Q: What is the target?

A: A putative YaeB-family methyltransferase from Pseudoramibacter alactolyticus, possibly just one domain of it.

Q: Here is its sequence: MTTITCQPIGIIRTAFTSRENTPRGVAAQNACGVIQMDPQYREAMADMHPGERYLVLFYFDRAKGFAQTVPIHGDGPMTGLFSTRAPNRPNPIGLTAITVESITDTQIAFRGADMMDGTPVLDIKPL

And the starting 64-residue minibinder: MTSKEKFIAALKELLKDEEFDPSLINKMKATDEDGNLLDEPAFMFVVNDKVYEFKGGKLEVIER

This is the structural model for those sequences.
């Protein structure tokens, strides 16, 4: 099977520097962040506007290894990995719906930040 | 003073002799720790390897 390589298109900037301080689920719905886009994609972001919703695909760059089953919420029943959003997975790809708040040059300010500061962005798609 | 003016003042105090462009400050809705929307906006200034967040009258500085 061939290896697939992705190039990050930007970096998440948030106030969350540890996993413990990073909001999840409903608690993250209005948490703030900024995507610093690589300037080469300035034209690709041209039609993004405040109030619009997007899916951000990002990489859990601090995740190591995985198990095929995990306990839900840390202490719940063992659940197959692909029925969870656990960051430790074969390809630690995360996805989160965000709402654009403002765009300043190549920075996208958004709500819905459930990512640690420095998280690489892989892709952005409209919701 | 508005929340944005308070943030700019705090940044000037923190950065002292460093110049920064206030027009690059990001404005967004603010929430408390439980996710409830606040009346006052939050602000983030992102430059190089640092993030400055002003929310609820508090300045936080994060360095990667």
């Amino acid at each position: 099977m061939t290896t697939i390589t992705c190039q990050p298109i930007g970096i998440i900037r948030t106030a969350f520097t540890s996993r413990e301080n990073t909001p999840r689920g409903v608690a993250a719905q209005n948490a703030c962040g900024v995507i610093q886009m690589d300037p080469q994609y300035r034209e690709a972001m041209a039609d993004m506007h405040p109030g619009e919703r997007y899916l951000v695909l990002f990489y859990f760059d601090r995740a190591k290894g995985f198990a095929q089953t995990v306990p839900i919420h840390g202490d719940g029943p063992m659940t197959g990995l692909f029925s969870t959003r656990a960051p430790n997975r074969p390809n630690p790809i995360g996805l989160t719906a965000i709402t654009v708040e403002s765009i300043t040059d190549t920075q996208i300010a958004f709500r819905g930040a459930d990512m640690m500061d420095g998280t690489p962005v892989l892709d952005i798609k409209p919701l | 003073m508005t929340s944005k003016e308070k943030f700019i003042a705090a940044l000037k105090e923190l950065l002292k002799d460093e110049e920064f462009d206030p027009s690059l400050i990001n404005k967004m809705k603010a929430t408390d720790e439980d996710g409830n929307l606040l009346d006052e906006p939050a602000f983030m200034f992102v430059v190089n390897d640092k993030v400055y967040e002003f929310k609820g009258g508090k300045l936080e500085v994060i360095e990667r």

Where is the site?

A: Mainly on the target's strands around R13, V34 and Q107, with neighboring loops and a helical stretch including N30. All structures and outcomes here are computed, not measured.

Q: Do the binder mutations T31S and V46Q make association less stable?

A: Yes, it is predicted to be less stable. Position 31 lies in a loop and 46 in the second strand. Neither the start nor this mutant docks convincingly, so contacts cannot explain the drop. The start remains the template, the best design so far.

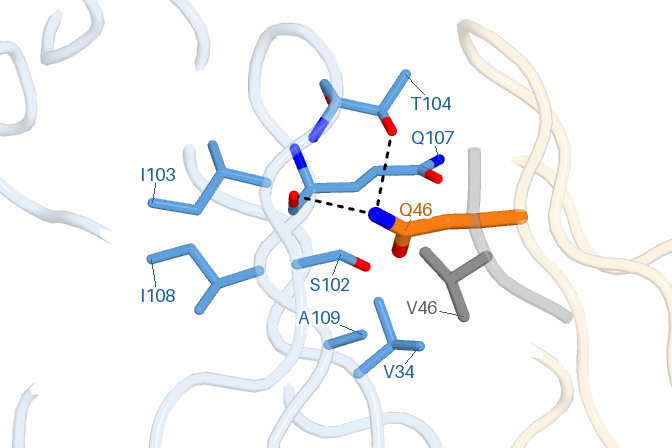
V46Q near target V34 and Q107, with the old binder overlaid on the new pose, the old side chain gray, the new orange and target residues blue. Dashes in these pictures mark polar contacts in a single prediction; some don't hold up in repeat predictions, and the text doesn't count them.

Q: With V46L, does the binder become less sticky?

A: No, it is modelled as about equally sticky. Leucine adds a carbon, but the pose stays uncertain, and the template stands.

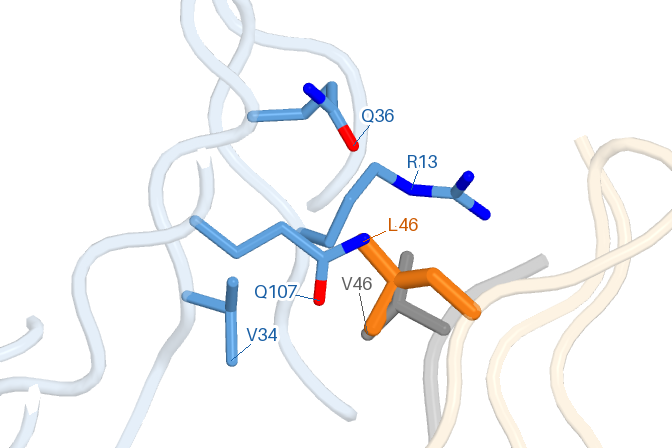
V46L with target R13, V34 and Q107.

Q: Is T31Y worth synthesizing for tighter binding?

A: Likely yes: predicted binding improves greatly. A credible pose emerges, with the tyrosine against target N30 and R111. Its broad ring plausibly offers these flat polar groups a surface that threonine cannot. This mutant becomes the template.

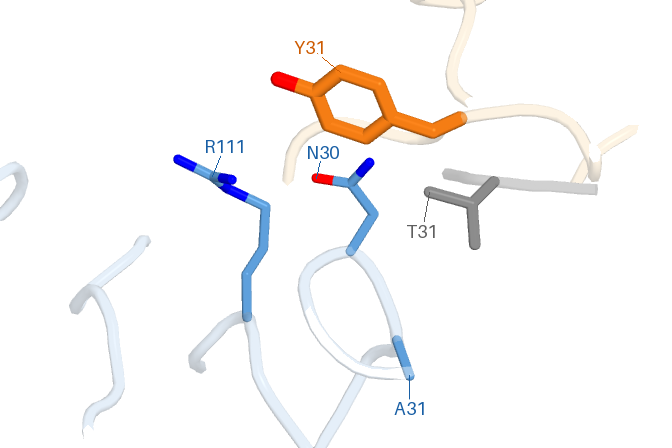
T31Y with target N30 and R111.

Q: What do Y31Q and K55R do to affinity?

A: They reduce predicted affinity sharply. Glutamine keeps target N30 but loses R111, while position 55, in the third strand, gives up its faint contact with target C32. Losing the ring is a likely cause, though the mutations are not separated.

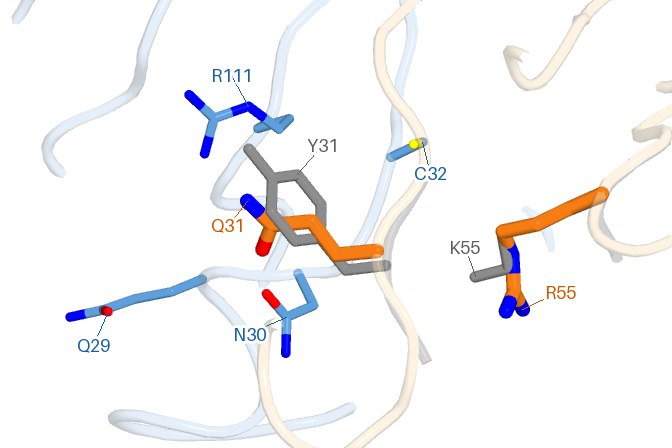
Y31Q and K55R with target N30, C32 and R111.

Q: Is V46L the better binder on the template carrying Y31?

A: No, it is predicted to be far worse. Valine nestles against target R13 and V34, its backbone hydrogen-bonding to target Q107. Leucine touches all three but loses that bond, and binder N48 loses its backbone bond to target R13. A new salt bridge from binder D49 to that arginine does not compensate. The longer side chain may displace the strand, a cost that could have been hidden while docking was uncertain.

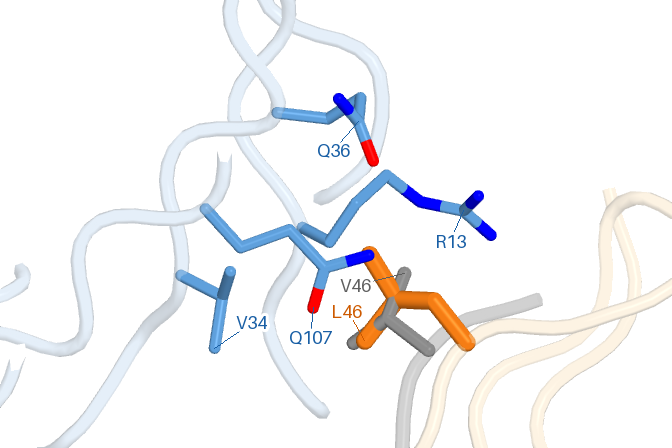
V46L with target R13, V34, Q36 and Q107.

Q: Predict the consequence of L24F and D49P for target engagement.

A: Probably much weaker engagement. Both lie in loops. Leucine only grazes target T104 and Q107, whereas phenylalanine rests against target T104 and D105. Proline keeps the backbone bond to target R13, but binder N48 loses its own. Proline's rigidity or the ring's bulk could be responsible.

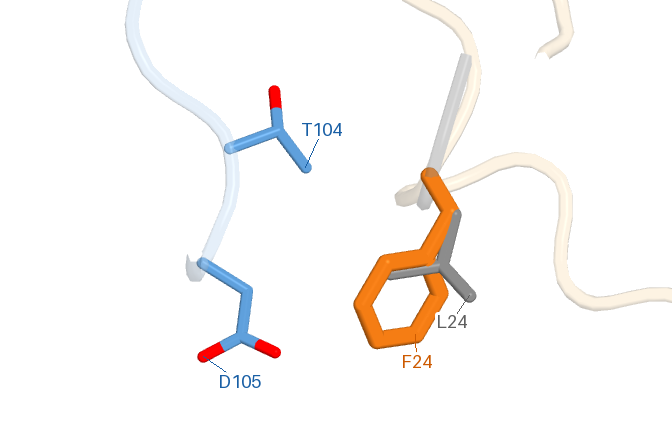
L24F with target T104 and D105.

Q: Do I62V and R64M make association less stable?

A: No, the modelled association becomes more stable. In the fourth strand, valine keeps isoleucine's contacts with target A15 and T17 and adds D117. At the terminus, arginine only brushes target D117, while methionine lies against target R13 and G118. An uncharged chain may suit that arginine's neighborhood, though credit belongs to the pair. Both enter the template.

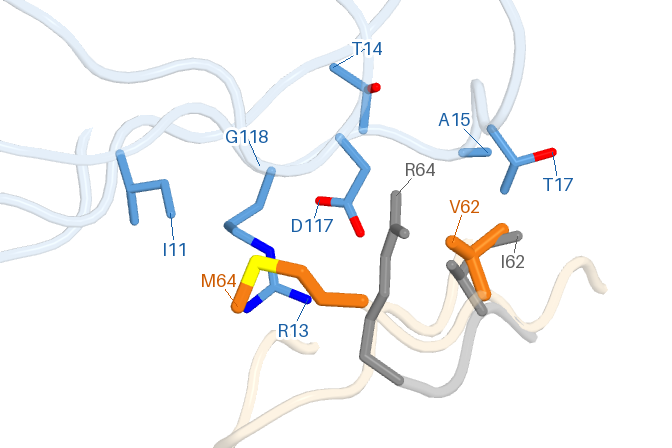
I62V and R64M with target R13, A15, T17, D117 and G118.

Q: With V46L and V51L, does the binder become less sticky?

A: Yes, far less sticky in the prediction. Position 51, in the third strand, still meets target R13 and T14. L46 keeps its bond to target Q107 but trades target V34 for Q36. Binder N26 also leaves target V34, and binder K27 and N48 lose backbone bonds to target S102 and R13, respectively. New bonds form from binder N26 to target S102 and binder V62 to target R13, but the added bulk seems to shift the fit unfavorably.

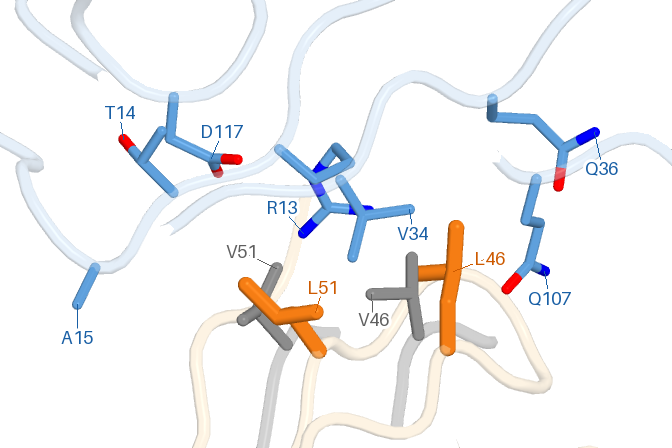
V46L and V51L with target R13, T14, V34 and Q36.

Q: Is a mutant with Y31H and K55A worth synthesizing?

A: No, it probably binds far worse. Histidine, like glutamine, reaches target N30 but not R111, and alanine loses the light touch on target C32. A smaller ring may not suffice, although position 55 again changes too.

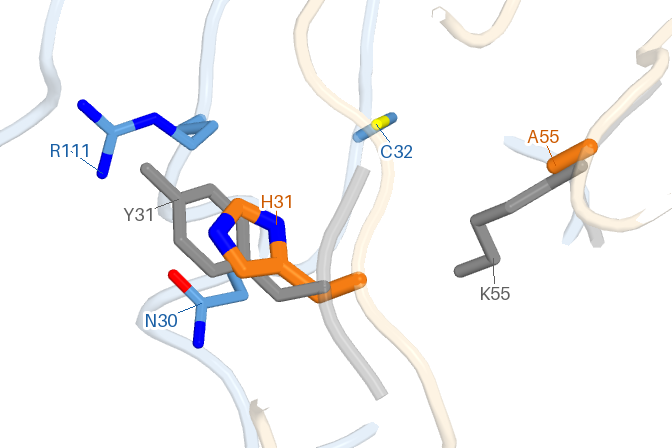
Y31H and K55A with target N30, C32 and R111.

Q: What do L24Q and V46L do to affinity?

A: Computed affinity falls steeply. Glutamine settles against target T104, but L46 loses the backbone bond to target Q107, and binder N48 its bond to target R13. This resembles V46L alone on the docked binder, so L24Q need not be at fault.

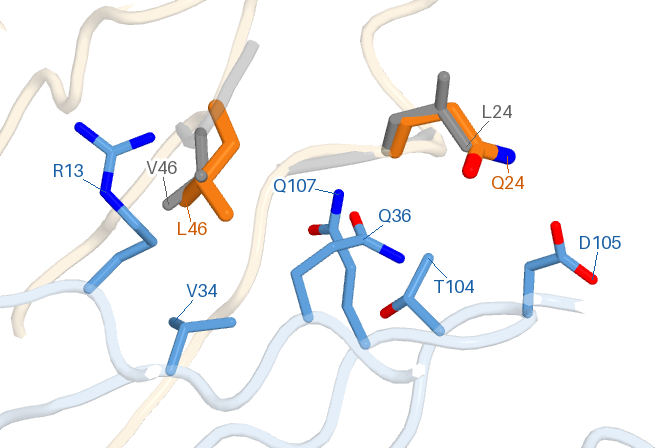
V46L and L24Q with target R13, V34, T104 and Q107.

Q: Is the mutant with N26H and N48G the better binder?

A: Yes, it is predicted to be better. In the first strand, N26 touches target V34 and A109 and hydrogen-bonds to target T104 and Q107. Histidine bonds to target S102 and Q107 and lies against T104, Q107 and A109, so a polar ring seems to suit this patch. Binder K27 loses its backbone bond to target S102. Glycine keeps position 48's backbone bond to target R13 and may ease the loop's turn. Either could drive the gain, and both join the template.

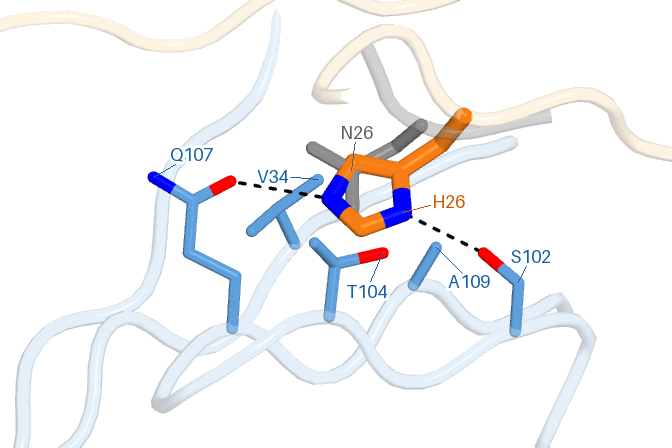
N26H with target S102, T104, Q107 and A109.

Q: Predict the consequence of M44F for engagement.

A: Probably much weaker engagement. Both side chains, on the second strand, cover target C32, G33 and V34, but binder K29 loses its backbone bond to target E101. The rigid ring may fit less well than flexible methionine and push the neighboring loop away.

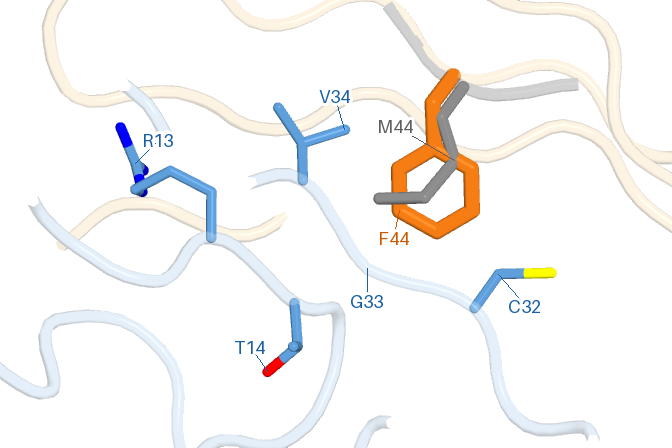
M44F with target C32, G33 and V34.

Q: Does A42I make association less stable?

A: Yes, predicted stability drops. In the second strand, isoleucine presses against target C32, which alanine only skims, and binder K29 no longer sits near the like-charged target R111. Both changes look helpful, so the contacts do not explain the loss.

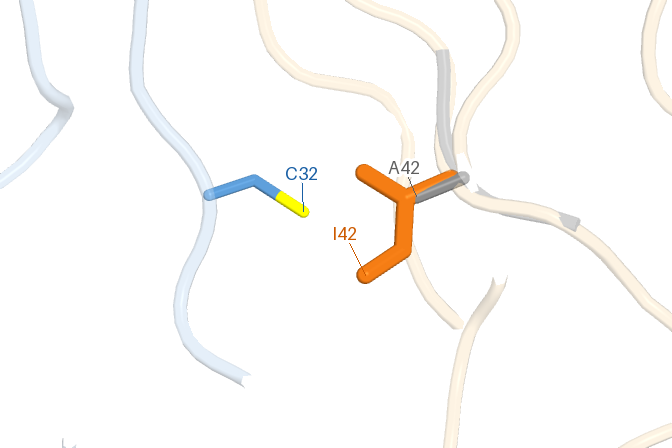
A42I with target C32.

Q: With D49G and M64R, does the binder become less sticky?

A: Yes, it is expected to be less sticky. Glycine retains the backbone bond to target R13. Arginine at 64 touches target R13 and D117 but loses G118 and brings two positive charges together. Repulsion is plausible, though glycine could also loosen its loop.

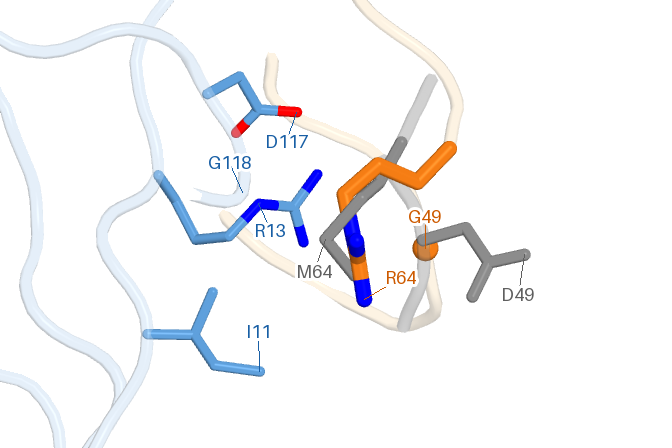
M64R and D49G with target R13, D117 and G118.

Q: Is a mutant with L24I and E53W worth synthesizing?

A: No, it probably binds far worse, and it no longer docks reliably. In the template, L24 only grazes target T104, and E53, in the third strand, grazes target A15 and C32. Tryptophan may be too large there, but its effect is not isolated.

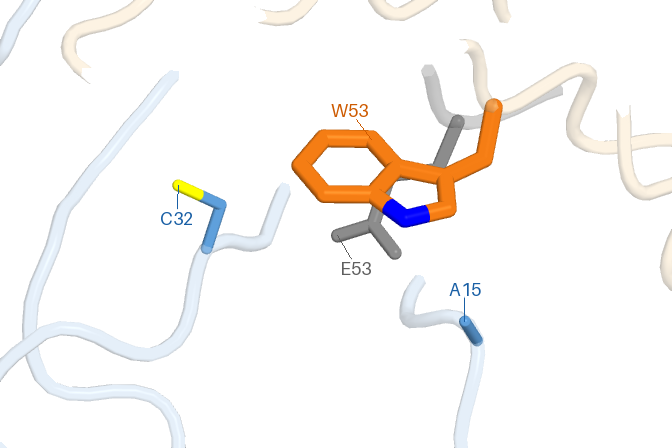
E53W with target A15 and C32.

Q: What does E53Q do to affinity?

A: It leaves predicted affinity about the same. Glutamine makes the same marginal contacts with target A15 and C32, suggesting the charge matters little. The template stays.

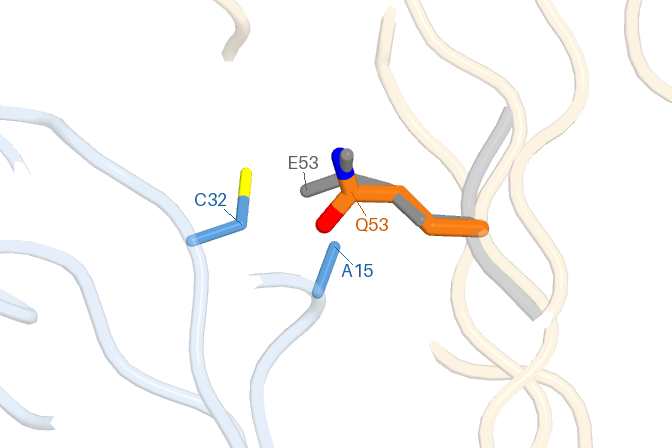
E53Q with target A15 and C32.

Q: Which design is best overall?

A: The template carrying N26H, T31Y, N48G, I62V and R64M. It has a confidently modelled interface and is predicted to bind far better than the start.

Its sequence is: MTSKEKFIAALKELLKDEEFDPSLIHKMKAYDEDGNLLDEPAFMFVVGDKVYEFKGGKLEVVEM

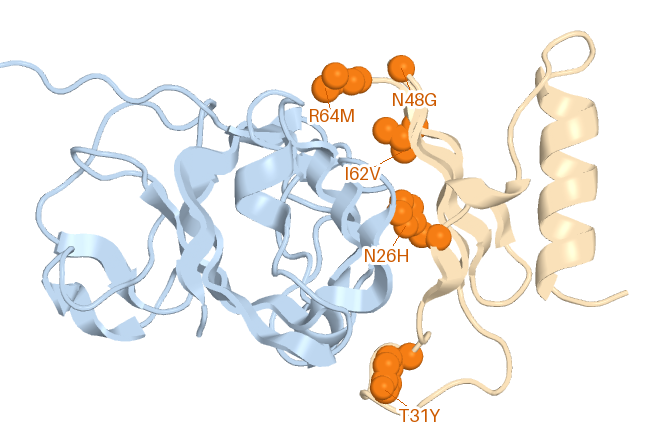
The final complex, with the target pale blue, the binder pale orange and side chains that differ from the start as orange spheres.

Q: What does this target want from a binder?

A: The predictions favor tyrosine at binder position 31, spanning target N30 and R111. They favor a closely fitted hydrophobic center: flexible M44 over target C32 to V34, compact V46 and V51 beside target R13, and M28 against target C32 and A109. Backbone hydrogen bonds appear to secure it, from binder 29 to target E101, 46 to target Q107, and 48 and 49 to target R13.

At the edges, they favor a polar ring at binder 26 with glycine at 48, and valine at 62 with uncharged methionine at 64, each supported only as a pair. They disfavor extra bulk at binder 42, 44 and 46 and, less certainly, smaller residues at 31, tryptophan at 53 or a positive charge beside target R13.